Designing an antibody against an Agriterribacter response regulator

Our target is a response regulator from Agriterribacter, possibly just one domain of the protein.

Target sequence: MTGKKIFILDDDRDILDSMRMVLEFKGYTIHTSASVENLKHISEKDPDLLLIDLWMSGVDGSDICRQLKNNTQTRHIPVVIISANANIKELSLNCKADGYLSKPFEIDELLSTVQRYTSNT

The binder is an antibody Fv, starting from these chains: VH: EVQLLESGGGLVQPGGSLRLSCAASGFTSYPTFMSWVRQAPGKGLEWVSAINWDGGKTYYADSVKGRFTISRDNSKNTLYLQMNSLRAEDTAVYYCARLGVKPGEDKELWGRGTLVTVSS VL: QSVLTQPPSVSAAPGQKVTISCSGSSSKSGFFLPSWYQQLPGTAPKLLIYDNYKRESGIPDRFSGSKSGTSATLGITGLQTGDEADYYCGTFDVSGGNWVFGGGTKLTVL

The site centres on a target helix carrying M21, V22, E24 and F25, flanked by a strand at T29 to H31, the N-terminus, and the region around I107. Numbering runs sequentially along each chain. Antibody residues are marked heavy or light; the rest are the target's. All structures and binding effects here are computed, and none is measured. Each mutant is compared with the reference, the best design so far.

Following F to L at light position 92, in CDR-L3, predicted binding is about the same. Leucine keeps the contacts with M21 and V22 and adds F25, so this greasy patch apparently needs no ring. The starting design remains the reference.

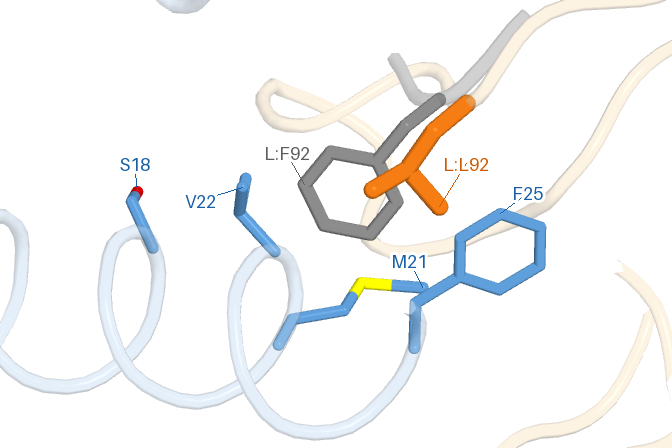
Light F to L at position 92, with the old side chain gray, the new one orange, and target S18, M21, V22 and F25 blue. Each close-up shows one of several predicted models, with close polar atoms joined by dashes; only those that persist from model to model count as bonds in the text.

Changing W to V at heavy position 53, in CDR-H2, hurts predicted binding. Tryptophan lies across E24, T29 and H31, a span valine is probably too small to cover. The mutant has no reliable pose to check that against, and we drop it.

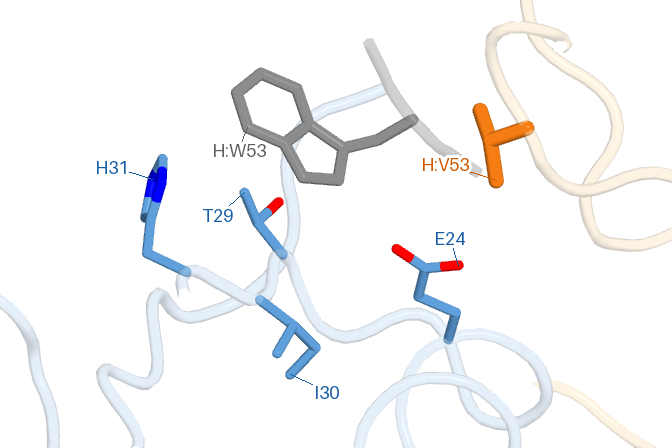
Heavy W to V at position 53, beside target E24, T29, I30 and H31.

With G to Y at heavy position 100 and G to S at light position 30, modelled recognition is poorer. These glycines, in CDR-H3 and CDR-L1, only graze F25 and E106 respectively. The new pose is uncertain, so contacts cannot explain the loss. We keep the reference.

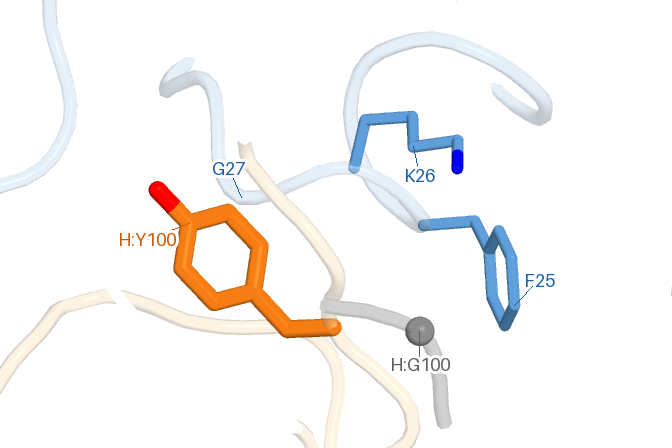
Heavy G to Y at position 100, beside target F25, K26 and G27.

Given F to L at heavy position 33 and G to R at light position 30, the antibody is predicted to bind better. The leucine, in CDR-H1, retains the contacts with E24 and F25. Where glycine hardly reached, arginine rests against P104, F105 and E106, and its backbone hydrogen bonds to that of I107. The wider contact may help, though neither mutation is tested alone. Both enter the reference.

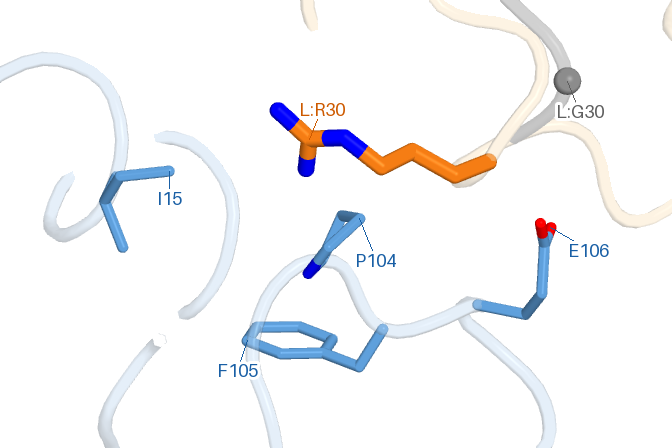
Light G to R at position 30, beside target I15, P104, F105 and E106.

For Y to H at heavy position 30 with W to F at heavy position 53, the predicted verdict is little change. In CDR-H1, histidine settles on T2 and G3, where tyrosine skimmed M1 and T2. Phenylalanine holds T29 but loses H31, so a smaller ring seems tolerable in this pairing. Neither is kept.

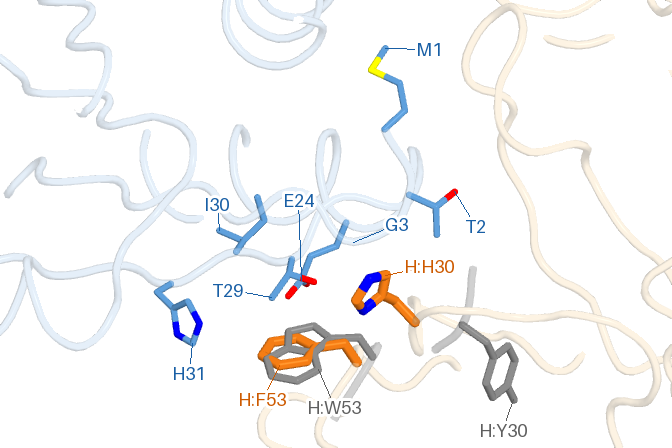
Heavy W to F at position 53 and Y to H at position 30, with target M1 to G3, E24 and T29 to H31.

Set N to Q at light position 98 against the reference, and the predicted advantage goes to the mutant. Both amides, in CDR-L3, merely brush M21. Elsewhere, light F31 gains V22 and heavy K102 eases off G27, but the contacts offer no clear explanation. The glutamine is carried forward.

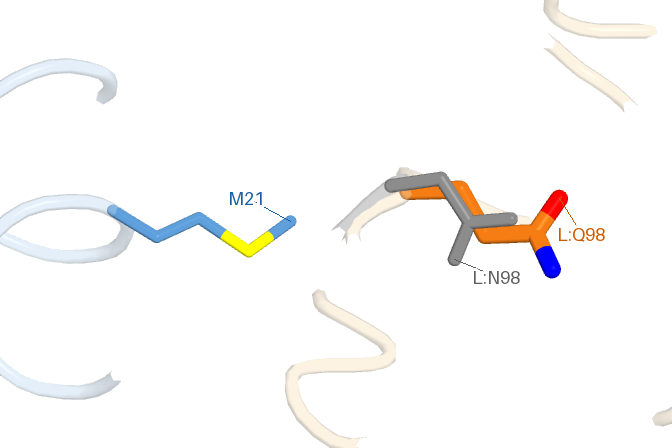
Light N to Q at position 98, beside target M21.

Following L to M at heavy position 33, W to N at heavy position 53 and D to I at light position 93, predicted binding is greatly reduced. Methionine preserves the contacts with E24 and F25, while isoleucine loses a faint CDR-L3 contact with M21. Asparagine gives up H31 and scarcely reaches T29. The missing ring is a plausible culprit, echoing the valine mutant. The reference stands.

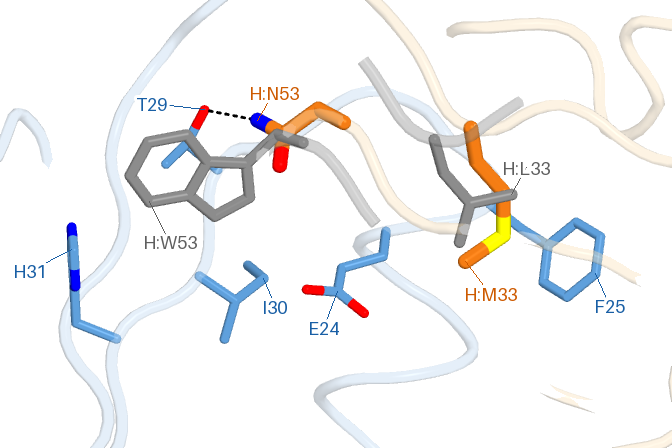
Heavy L to M at position 33 and W to N at position 53, with target E24, F25 and T29 to H31.

Changing E to D at heavy position 105, R to P at light position 30 and G to F at light position 97 is roughly neutral for predicted binding. The aspartate, in CDR-H3, just grazes M1. Proline loses E106 but retains the backbone bond to I107, and phenylalanine extends CDR-L3 onto D17 and M21. Gains and losses may cancel, and none of the three is kept.

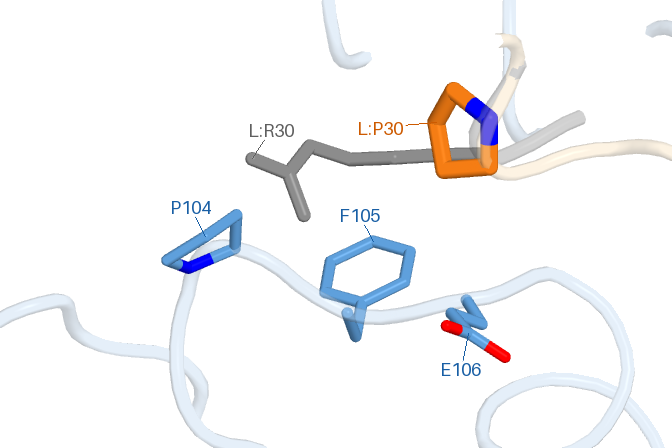
Light R to P at position 30, beside target P104, F105 and E106.

With Y to I at heavy position 59 and L to I at heavy position 99, modelled recognition is much poorer. The first, in CDR-H2, removes faint contacts with M21 and E24. The second, in CDR-H3, loosens the hold on F25, perhaps because isoleucine branches closer to the backbone. Heavy N52 also loses its hydrogen bond to E24. We discard the pair.

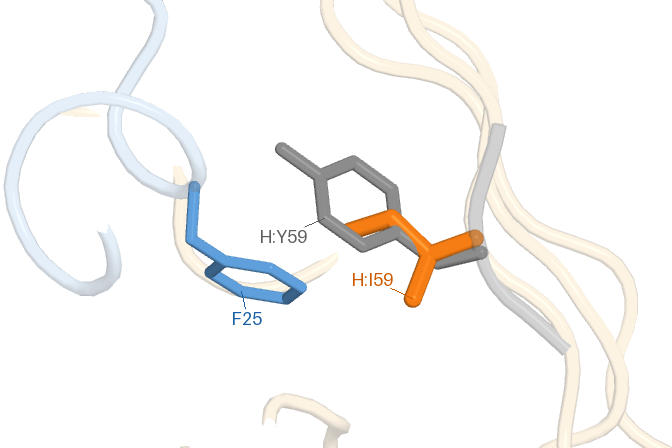
Heavy Y to I at position 59, with target F25 and the old binder laid onto the new pose.

Given S to G at light position 29, F to Y at light position 92 and V to Y at light position 94, the antibody is expected to bind far worse. Position 29, in CDR-L1, skims E106 either way. In CDR-L3, light Y92 trades I107 for M21, and light Y94 trades M21 for V22 and I107. Light F31 loses S18 and V22, so the tyrosines may crowd this largely nonpolar patch. The reference stays.

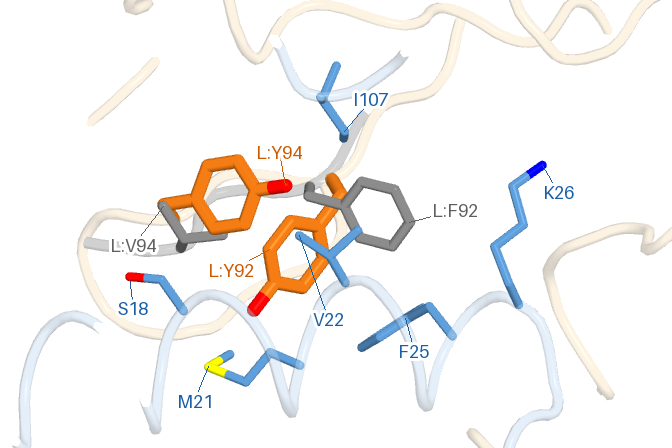
Light F to Y at position 92 and V to Y at position 94, with target S18, M21, V22, F25, K26 and I107.

For N to D at heavy position 52, Y to L at heavy position 59 and W to I at light position 99, the predicted verdict is strongly detrimental. The asparagine's hydrogen bond from CDR-H2 to E24 disappears, plausibly because aspartate repels the glutamate. Leucine makes no lasting contact, and heavy W53 slips off T29 and H31. Isoleucine, in CDR-L3, still meets F25. We keep none of them.

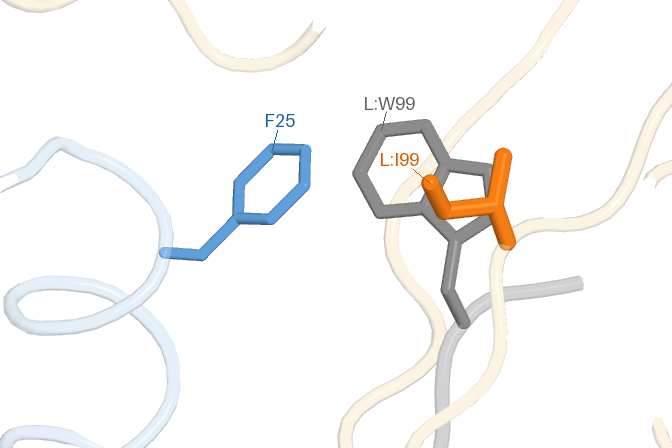
Light W to I at position 99, beside target F25.

Set L to V at heavy position 33, R to F at light position 30 and F to W at light position 31 against the reference, and the reference has a large predicted advantage. Valine still touches E24 and F25. Tryptophan, in CDR-L1, swaps I15 for L110 while retaining S18, V22 and I107. Light F30 loses both E106 and the backbone bond to I107, which may be the costly part. All three are dropped.

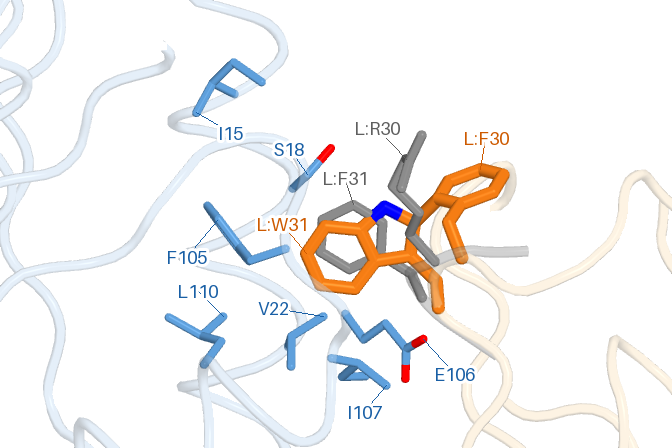
Light F to W at position 31 and R to F at position 30, with target I15, S18, V22, F105 to I107 and L110.

Following K to P at heavy position 102, G to D at heavy position 104 and F to L at light position 92, predicted binding is enhanced. In CDR-H3, proline sits against G27, which lysine only brushed, and may stiffen the loop. Aspartate makes no stable contact, where glycine grazed M1. Leucine trades I107 for M21, and heavy W53 gains hydrogen bonds to E24 and the I30 backbone. The leucine alone was neutral earlier, which hints at CDR-H3, though the background differed. All three join the reference.

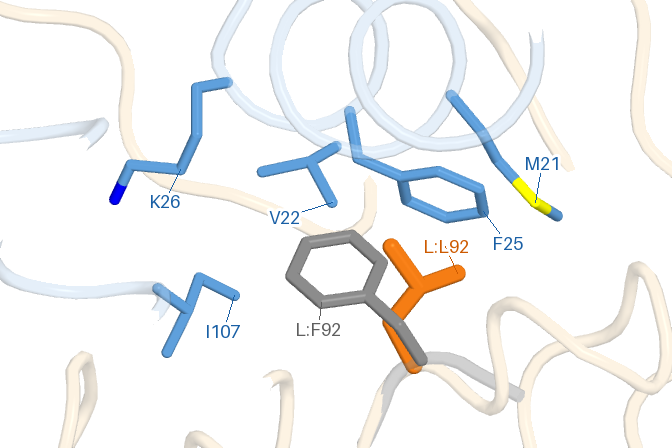
Light F to L at position 92, beside target M21, V22, F25, K26 and I107.

Changing Y to S at heavy position 30, P to A at heavy position 102 and W to Y at light position 99 hurts predicted binding. Serine gives up most of the contact with M1 to G3, and alanine only skims K26 and G27. Tyrosine stays on F25, but heavy W53 loses both hydrogen bonds. The smaller side chains may leave too little contact, and the reference holds.

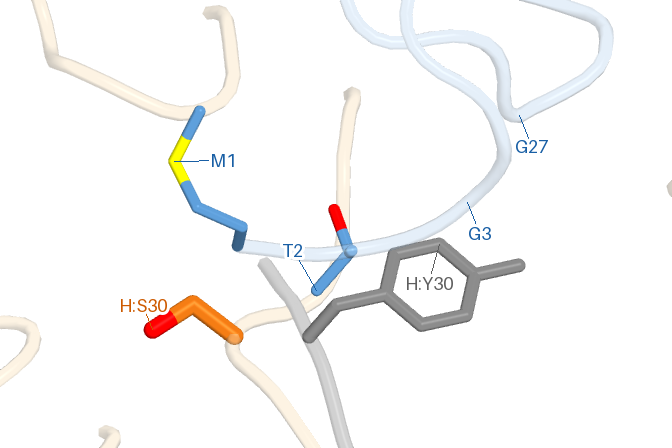
Heavy Y to S at position 30, beside target M1, T2, G3 and G27.

With S to D at heavy position 29, Y to W at heavy position 30 and Y to F at heavy position 59, modelled recognition is far poorer. Position 29, in CDR-H1, has no steady contact before or after. Tryptophan loses the N-terminus, phenylalanine loses M21, and heavy W53 again loses its hydrogen bonds. Keeping the rings aromatic seems insufficient here, and we discard this mutant.

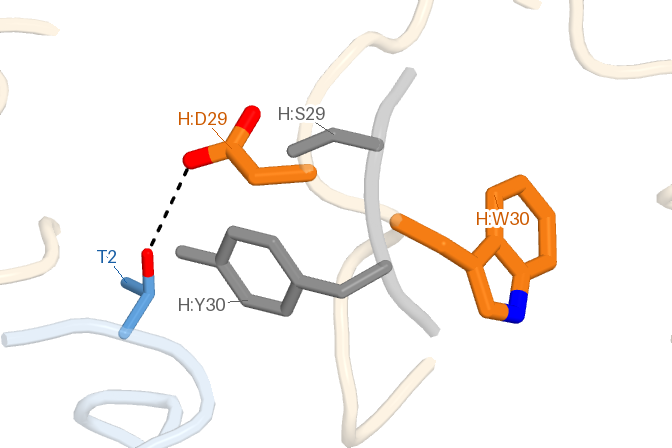
Heavy Y to W at position 30 and S to D at position 29, with target T2 and the old binder laid onto the new pose.

Given L to R at light position 92, the antibody is predicted to bind far worse. Leucine nestles among M21, V22 and F25, where burying a charge should be costly. That remains an inference, since the mutant has no dependable pose. The leucine stays.

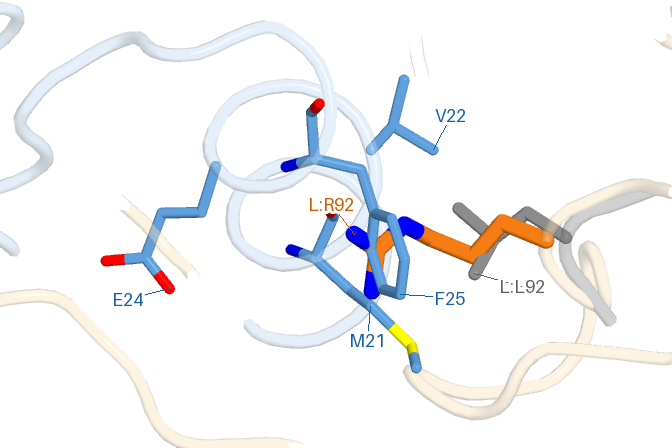
Light L to R at position 92, laid onto the earlier design's pose, with target M21, V22, E24 and F25.

The best design therefore carries heavy L33, P102 and D104 with light R30, L92 and Q98. It is predicted to bind far better than the start, with a confidently modelled interface.

Final sequences: VH: EVQLLESGGGLVQPGGSLRLSCAASGFTSYPTLMSWVRQAPGKGLEWVSAINWDGGKTYYADSVKGRFTISRDNSKNTLYLQMNSLRAEDTAVYYCARLGVPPDEDKELWGRGTLVTVSS VL: QSVLTQPPSVSAAPGQKVTISCSGSSSKSRFFLPSWYQQLPGTAPKLLIYDNYKRESGIPDRFSGSKSGTSATLGITGLQTGDEADYYCGTLDVSGGQWVFGGGTKLTVL

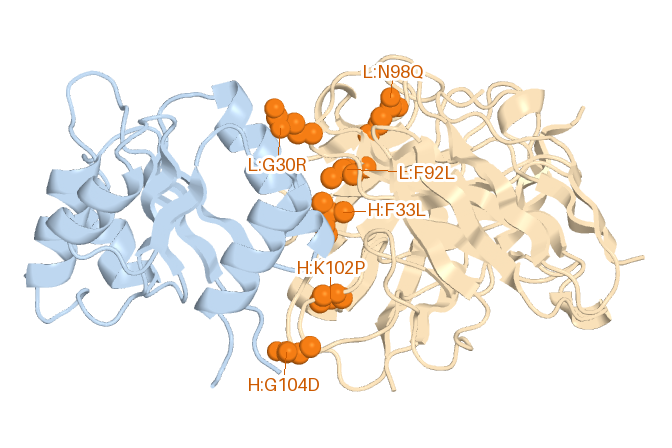
The final complex, with the target pale blue, the binder pale orange, and side chains that differ from the start as orange spheres.

So what does this target want? The predictions favor nonpolar cover for M21, V22 and F25, supplied by leucine or phenylalanine at light 92, with heavy L33, heavy L99 and light W99 around F25. They favor an aromatic ring at heavy 53 over the strand, and a neutral hydrogen bonding partner for E24, such as heavy N52. At the edges, the best model places light R30 against E106 with a backbone bond to I107, heavy P102 on G27, and light D51 and heavy K57 in salt bridges with K26 and D17. Light Q98 is favored without an evident reason.

The clearest things to avoid, on these predictions, are arginine at light 92 and valine at heavy 53. Evidence from combined mutations is less direct, but it favors keeping heavy Y59, avoiding an acid facing E24, and not crowding light 92 and 94 with tyrosines.